Side-chain swaps in an antibody Fv against a nucleotidyltransferase domain protein

The target is a nucleotidyltransferase domain-containing protein from Alphaproteobacteria.

Target sequence: MRRHDAIAALKGQSDAMRALGATGLYLFGSTVRDGASGSSDLDVFVDYDVHSSFSLIELVEIKQLLELRLGVQVDLTTRDSLDPLLRDRIEAWAERIF

Starting Fv, numbered sequentially along each chain: VH: EVQLVESGGGLVQPGGSLRLSCAASGYSISGSSINWVRQAPGKGLEWVGRINGLILITQYSGKFKGRFTISADTSKNTAYLQMNSLRAEDTAVYYCARFLLGPGGRLDVWGQGTLVTVSS VL: DIQMTQSPSSLSASVGDRVTITCRSSQSLSLFNDVYFLEWYQQKPGKAPKLLIYKASNLHSGVPSRFSGSGSGTDFTLTISSLQPEDFATYYCFQNYDLPMTFGQGTKVEIK

The predicted pose of the binder on its target:
């Protein structure tokens, strides 16, 4: 899946993702460079309100939703779970979806 | 007044199938997940699975090995548990319970339960 | 799967007693915060479970104030400050942090 198509498809899911407790969604990584590859993964991380009811269950539901709607494998993590050595770089280059 | 009412329980032979219903009133199931929980006679509570009423995505306990399927018809405000290849150990009272989407989520409303008996 | 272990499995008590039930999870029930996805349920014979406590310490609407929950990490406690006749029941802890959601084995509170 090409980067531009991924961004558009992810934006289409913004309302559903907010209903699942996400307060932000970011696309990162190089998986979109493989746009025609059958092994492409989509790398995203989410923000959530740390004082909310957001748990691992919501992460599972968001991953399943995105995989169902986009038709590709999705690697989902939280901002807090990003590698500390890479976090600043990832955040600087990530595409904000919402 | 929010209510959940299970139905469809009964006697079934091993290897048989049964579909349970969880009819909701007083709110829309699209604002919650519906969770199925069972209790074998004299035993504790066991989570079976759930359906998210907004996005219609399901999750299951691995114990059932694909024998159970959860679905919903939001126009009827009803969730379903389809049980196939039933075994004696599936004998239990089956409850549905709602888990509101969003920050207040918890299993706050339960149905009265419906008994499933699997016996030859 | 997250294992939920309750202690004791049963207890006998008199009306007016302070009752304490513990629940231990096999892993922490929170992400990166102080929100613990642990609930307590009361169940009487032939009846559906009734929610008492959610997020470890929040009293559900309509539940008497003699019920309280506490704990963090993996160790949680339900306390009934002065046991009443209607409190003789089985109590379950429950985690809704990770799938599959899991219950403790239950604690039966009986009349002494």
């Amino acid at each position: 899946m090409r980067r531009h198509d991924a961004i558009a498809a992810l934006k289409g899911q913004s309302d559903a993702m907010r209903a699942l407790g996400a307060t932000g969604l970011y696309l990162f990584g190089s998986t979109v460079r493989d746009g025609a590859s059958g092994s492409s993964d989509l790398d995203v991380f989410v923000d959530y309100d740390v004082h909310s009811s957001f748990s691992l269950i919501e992460l599972v539901e968001i991953k399943q939703l995105l995989e169902l709607r986009l038709g590709v494998q999705v690697d989902l993590t939280t901002r807090d779970s990003l590698d500390p050595l890479l976090r600043d770089r990832i955040e600087a280059w990530a595409e904000r979806i919402f | 007044e929010v209510q959940l009412v299970e139905s469809g329980g009964g006697l079934v032979q091993p290897g048989g199938s049964l579909r349970l219903s969880c009819a909701a009133s007083g709110y829309s199931i699209s604002g919650s997940s519906i969770n199925w929980v069972r209790q074998a006679p004299g035993k504790g509570l066991e989570w079976v699975g759930r359906i998210n009423g907004l996005i219609l995505i399901t999750q299951y306990s691995g114990k059932f090995k694909g024998r159970f399927t959860i679905s919903a018809d939001t126009s009827k405000n009803t969730a379903y548990l389809q049980m196939n290849s039933l075994r004696a150990e599936d004998t239990a009272v089956y409850y549905c319970a709602r888990f509101l989407l969003g920050p207040g989520g918890r299993l706050d409303v339960w149905g009265q339960g419906t008994l499933v008996t699997v016996s030859s | 799967d997250i294992q939920m272990t309750q202690s004791p499995s049963s207890l006998s008590a008199s009306v007016g007693d302070r009752v304490t039930i513990t629940c231990r999870s096999s892993q922490s029930l929170s992400l990166f915060n102080d929100v613990y996805f642990l609930e307590w349920y009361q169940q009487k014979p032939g009846k559906a479970p009734k929610l008492l406590i959610y997020k470890a310490s929040n009293l559900h609407s309509g539940v008497p104030s003699r019920f309280s929950g506490s704990g963090s990490g993996t160790d949680f406690t339900l306390t009934i400050s002065s046991l009443q006749p209607e409190d003789f029941a089985t109590y379950y802890c429950f985690q809704n942090y990770d799938l599959p959601m899991t219950f403790g084995q239950g604690t039966k509170v009986e009349i002494k």

All structures and binding changes here are computed predictions, not laboratory observations.

1. Q: Light Asn96 only grazes target Ser55 and Ile57. Does swapping asparagine 96 to arginine leave predicted affinity intact? A: No, it actually increases, and this variant becomes the parent, the design that further swaps build on. Arg96 forms a salt bridge with target Glu58 and hydrogen bonds to Ser55 and the Ser53 backbone. Its length and charge probably engage partners beyond asparagine's reach.

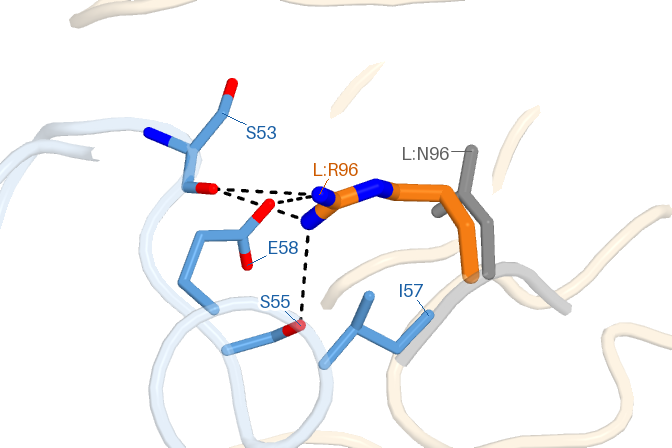
Light asparagine 96 (gray) to arginine (orange), with target Ser53, Ser55, Ile57 and Glu58 in blue. Here and below, any dashes link polar atoms that lie close in one sampled model; the description keeps to bonds found in a majority of the models.

2. Q: Heavy Asn52 rests against target Glu61 and hydrogen-bonds to it. Is swapping asparagine 52 to isoleucine expected to increase affinity? A: No, a decrease is expected, so the parent stays. Ile52 only brushes target Glu61 and Gln64, and heavy Gln59 also loses its bond to Glu61. A hydrocarbon side chain likely makes a poor neighbour for that carboxylate.

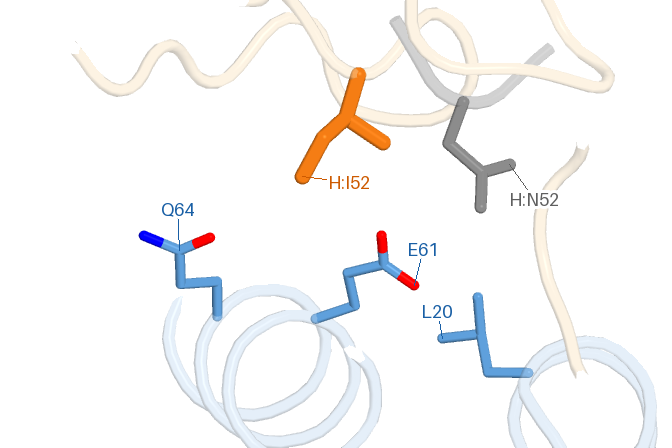
Heavy asparagine 52 to isoleucine, with target Leu20, Glu61 and Gln64.

3. Q: Heavy Pro103 lightly touches target Ser52 and Ser53. Can the proline 103 to serine variant out-bind the parent? A: No, a tie is predicted, and the parent stays. Ser103 bonds to target Ser53 through its backbone, so the side chain may matter little.

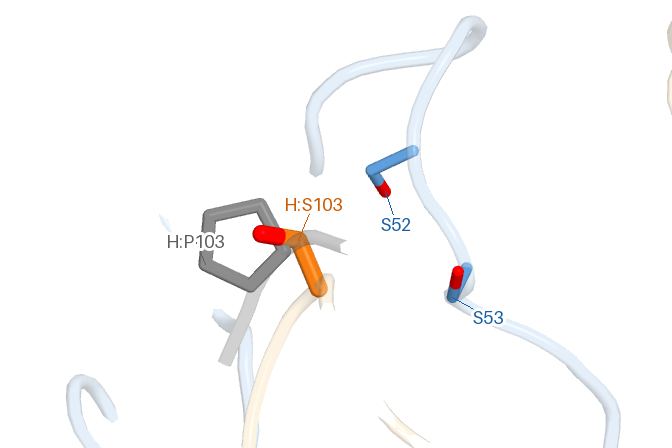
Heavy proline 103 to serine, with target Ser52 and Ser53.

4. Q: Light Val35 skims target Val50, His51 and Ser52, while light Met101 packs against Ile57. Does swapping valine 35 to isoleucine and methionine 101 to histidine leave affinity intact? A: No, predicted affinity drops sharply. Ile35 meets target His51 and His101 still meets Ile57, but light Tyr97 loses backbone bonds to target Ser55 and Ile57. A polar ring may fit poorly beside Ile57, though either swap could be responsible.

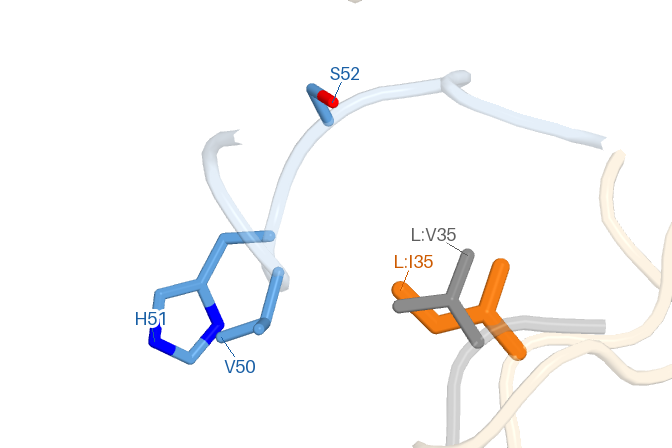
Light valine 35 to isoleucine, with target Val50, His51 and Ser52.

5. Q: Light Leu31 contacts target Tyr48, Phe54 and Leu56, and light Phe37 covers Ser53 through Ser55. Is swapping leucine 31 to isoleucine and phenylalanine 37 to tryptophan expected to increase affinity? A: No, a decrease is expected. Ile31 shifts to target Ser55, Leu56 and Leu59. Trp37 adds a bond to the target Phe54 backbone, but light Arg96 loses its bond to Ser53. The new shapes may seat this target loop less well.

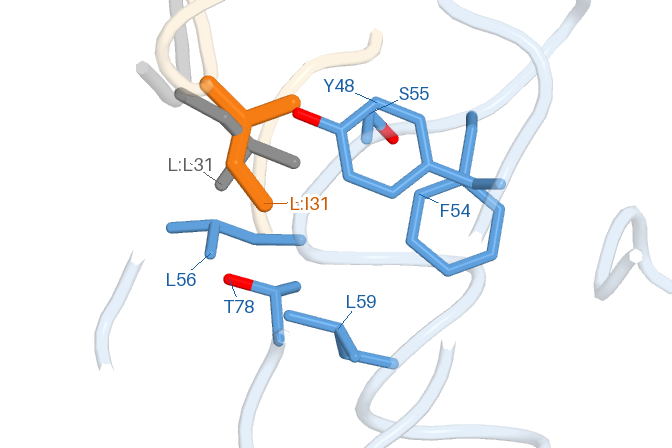
Light leucine 31 to isoleucine, with target Tyr48, Phe54, Ser55, Leu56 and Leu59.

6. Q: Light Phe37 lies along target Ser53 through Ser55, and light Asp98 touches Leu56. Can a variant with phenylalanine 37 to tryptophan and aspartate 98 to tyrosine out-bind the parent? A: No, it is predicted to fall short. Both positions keep their partners, but hydrogen bonds to target Val50, His51 and Glu61 vanish elsewhere. Two losses with Trp37 suggest it is too bulky, although neither isolates it.

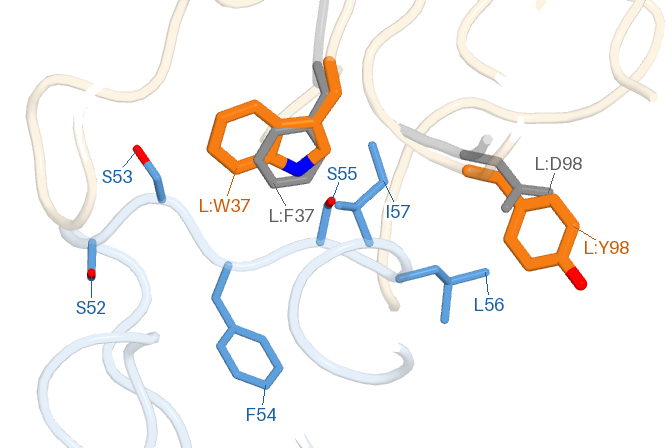
Light phenylalanine 37 to tryptophan and aspartate 98 to tyrosine, with target Ser52 through Ile57.

7. Q: Heavy Phe99 grazes target Glu58, and heavy Pro103 grazes Ser52 and Ser53. Does swapping phenylalanine 99 to tyrosine and proline 103 to glutamine leave affinity intact? A: Yes, modelled affinity holds, and the parent is retained. Tyr99 just reaches target Ser53 and Glu58, while Gln103 finds no lasting partner. Both side chains seem peripheral.

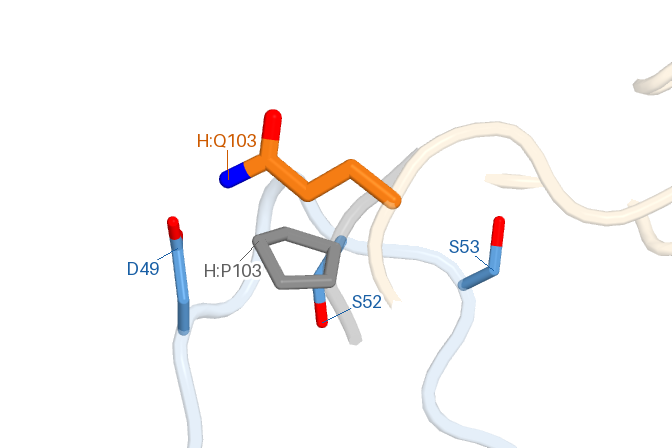
Heavy proline 103 to glutamine, with target Asp49, Ser52 and Ser53.

8. Q: Heavy Leu101 makes faint contact with target Ala19 and Leu20. Is swapping leucine 101 to tyrosine expected to increase affinity? A: No, little change is expected. Tyr101 packs against target Leu20 and Glu61 and hydrogen-bonds to the latter. However, heavy Gln59 loses its bond to Glu61, and heavy Asn52 and Ile57 lose some packing, so gains and losses may cancel.

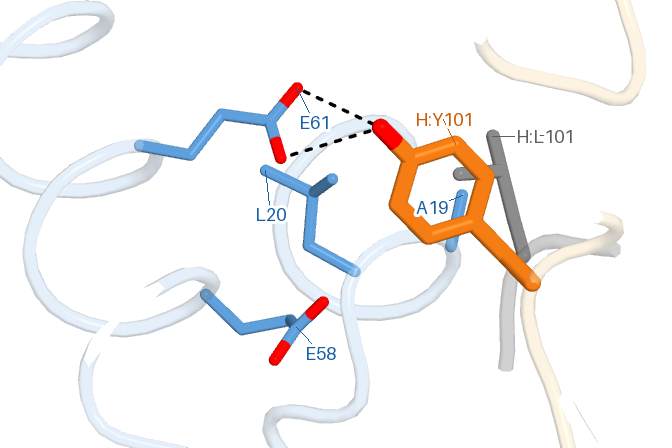
Heavy leucine 101 to tyrosine, with target Ala19, Leu20, Glu58 and Glu61.

9. Q: Heavy Gly104 brushes target Ser53, and light Phe32 rests on Asp80 and Ser81. Can a variant with glycine 104 to tyrosine and phenylalanine 32 to tryptophan out-bind the parent? A: No, the prediction is a tie. Both new residues repeat the old contacts, so the added bulk apparently finds nothing more to grip.

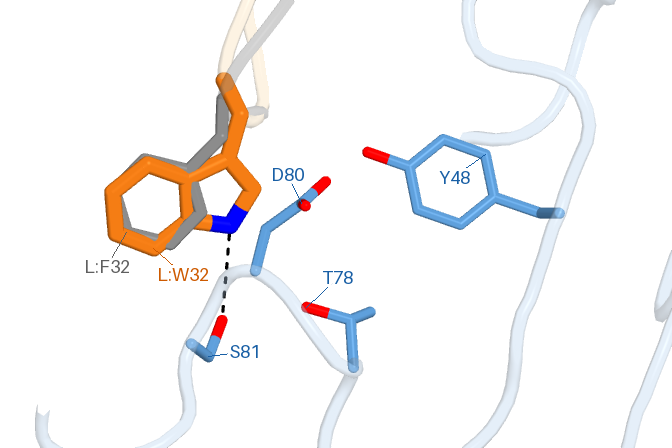
Light phenylalanine 32 to tryptophan, with target Tyr48, Thr78, Asp80 and Ser81.

10. Q: Heavy Asn52 hydrogen-bonds to target Glu61, and light Asn33 to the target Val50 backbone. Does swapping asparagine 52 to tyrosine and asparagine 33 to glutamine leave affinity intact? A: No, computed affinity falls steeply. Tyr52 turns to target Leu20, Gln33 has no stable contact, and heavy Arg50 loses its salt bridge to Glu61. As in variant 2, disrupting the bonds around Glu61 probably hurts, though the light swap may share the blame.

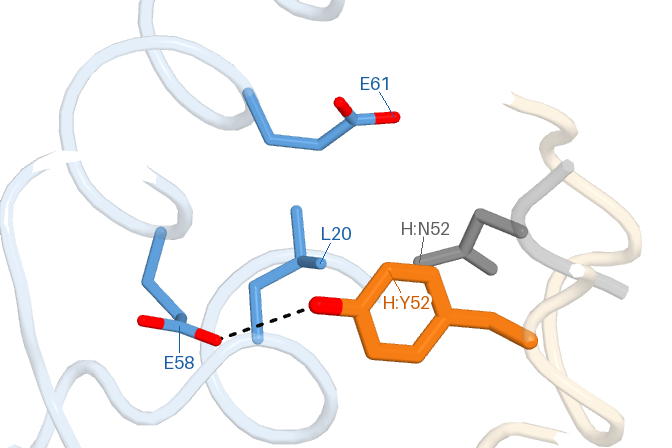
Heavy asparagine 52 to tyrosine, with target Leu20, Glu58 and Glu61.

11. Q: Light Phe37 covers target Ser53 through Ser55. Light Tyr97 lies against target Ser55 and Leu56, and its backbone bonds to both and to Ile57. Is swapping phenylalanine 37 to histidine and tyrosine 97 to leucine expected to increase affinity? A: Yes, an increase is expected, and both swaps join Arg96 in the new parent. His37 hydrogen-bonds to the backbone of target Ser53 and Phe54, while Leu97 keeps the Leu56 packing and the bonds to Ser55 and Leu56. A compact polar ring plausibly suits this loop enough to offset a few lost bonds, but the two swaps' effects cannot be separated.

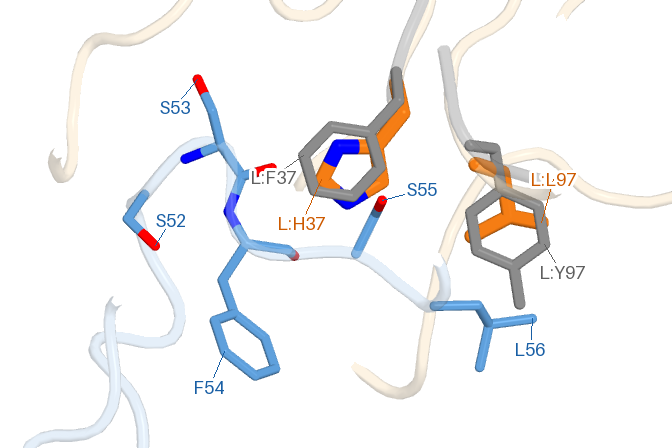
Light phenylalanine 37 to histidine and tyrosine 97 to leucine, with target Ser52 through Leu56.

12. Q: Light Leu99 sits against target Ile57 and Val60. Can the leucine 99 to phenylalanine variant out-bind the parent? A: No, they tie in predicted binding, and the parent stays. Phe99 covers the same pair, suggesting that leucine already serves this hydrophobic patch adequately.

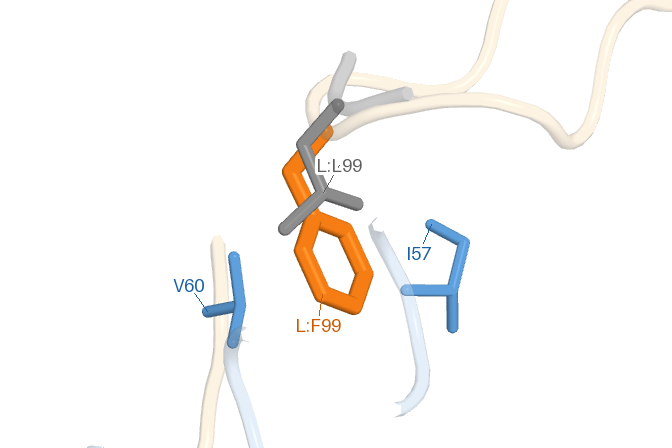
Light leucine 99 to phenylalanine, with target Ile57 and Val60.

13. Q: Light Phe32 leans on target Asp80 and Ser81. Does swapping phenylalanine 32 to glycine leave affinity intact? A: Yes, it is predicted to hold. Gly32 makes no persistent contact, and light Asn33 stops packing against target Val50. A nonpolar ring on two polar residues probably contributes little.

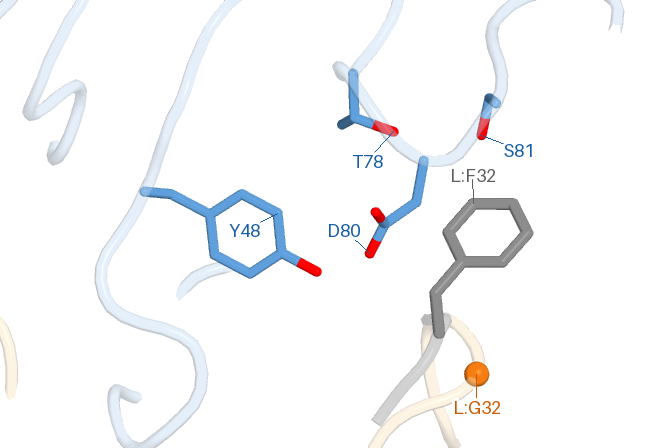
Light phenylalanine 32 to glycine, with target Tyr48, Thr78, Asp80 and Ser81.

14. Q: The heavy Gly105 backbone bonds to target Ser53, and light Phe32 contacts Asp80 and Ser81. Is swapping glycine 105 to serine and phenylalanine 32 to glutamine expected to increase affinity? A: No, it is expected to stay about level. Ser105 loses the Ser53 bond, while Gln32 touches target Asp80 and bonds to Ser81, perhaps an even trade.

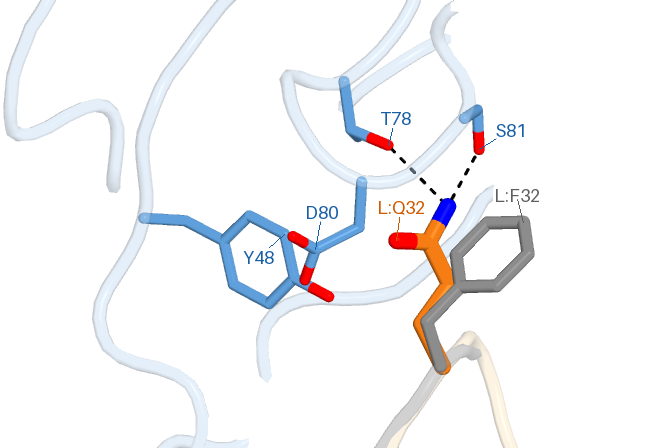
Light phenylalanine 32 to glutamine, with target Tyr48, Thr78, Asp80 and Ser81.

15. Q: In the current parent, heavy Gln59 bonds to target Gln64, and the heavy Pro103 backbone to Ser53. Can a variant with glutamine 59 to tyrosine and proline 103 to alanine out-bind it? A: No, the computed result is a tie. Tyr59 has no regular partner, while Ala103 keeps one backbone bond to target Ser53. New heavy-chain contacts with target Ala19 and Leu20 may compensate for those lost.

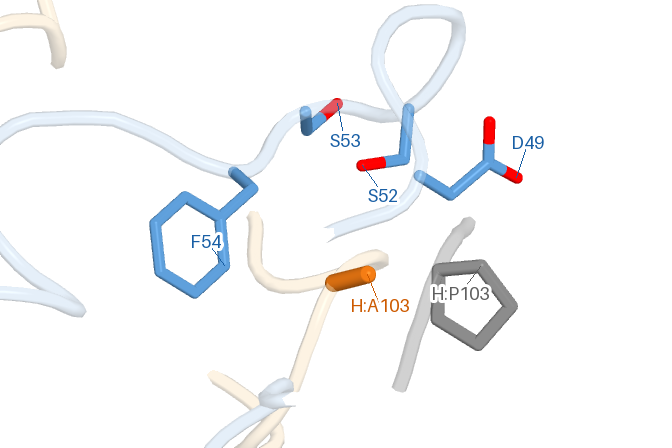
Heavy proline 103 to alanine, with target Asp49, Ser52, Ser53 and Phe54.

16. Q: Heavy Ile57 packs against target Gln64, Leu65 and Leu68, while light Arg96 engages target Ser53, Ser55, Ile57 and Glu58. Does swapping heavy isoleucine 57 to serine and light arginine 96 to glycine leave affinity intact? A: No, a large drop is predicted. Ser57 trades its packing for a bond to target Glu61, and Gly96 loses the salt bridge and hydrogen bonds. Variant 1 suggests that removing arginine is costly, and the lost packing may add to that.

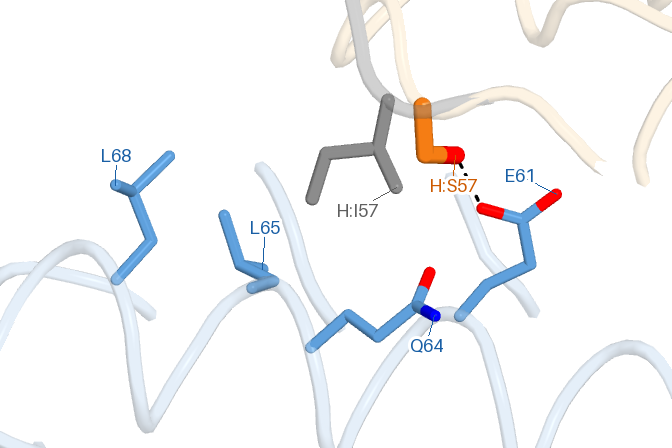
Heavy isoleucine 57 to serine, with target Glu61, Gln64, Leu65 and Leu68.

17. Q: Heavy Gly104 only skims target Ser53. Is swapping glycine 104 to glutamine expected to increase affinity? A: No, essentially no change is expected. Like tyrosine earlier, Gln104 makes only the same glancing contact, so its side chain probably lies outside the interface.

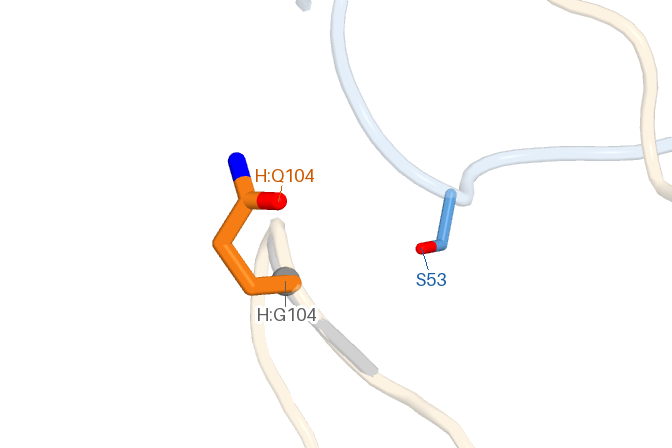
Heavy glycine 104 to glutamine, with target Ser53.

The best design is variant 11, predicted to bind far better than the start. It carries three light-chain swaps: asparagine 96 to arginine, phenylalanine 37 to histidine and tyrosine 97 to leucine.

Final sequence: VH: EVQLVESGGGLVQPGGSLRLSCAASGYSISGSSINWVRQAPGKGLEWVGRINGLILITQYSGKFKGRFTISADTSKNTAYLQMNSLRAEDTAVYYCARFLLGPGGRLDVWGQGTLVTVSS VL: DIQMTQSPSSLSASVGDRVTITCRSSQSLSLFNDVYHLEWYQQKPGKAPKLLIYKASNLHSGVPSRFSGSGSGTDFTLTISSLQPEDFATYYCFQRLDLPMTFGQGTKVEIK

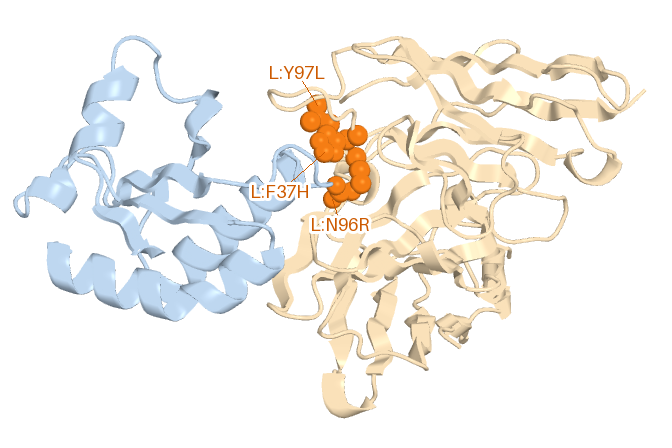
The final complex, with the target pale blue, the binder pale orange and the changed side chains as orange spheres.

The predictions favor polar partners for the target's Ser53 to Ser55 loop and nearby glutamates: arginine at light 96 for Glu58, histidine at light 37 (tested only alongside Leu97) for the loop backbone, and heavy Arg50 and Asn52 for Glu61. Around these, they favor keeping hydrophobic side chains, with light Leu31, Leu97, Leu99 and Met101 over target Phe54, Leu56, Ile57 and Val60, and heavy Ile57 on target Leu65 and Leu68.

They disfavor replacing heavy Asn52 with residues that abandon Glu61. Paired swaps also caution against tryptophan at light 37, histidine at light 101, and shrinking light Arg96 or heavy Ile57. Light 32 and heavy 103 and 104 tolerate varied side chains, with no predicted gain from those tried.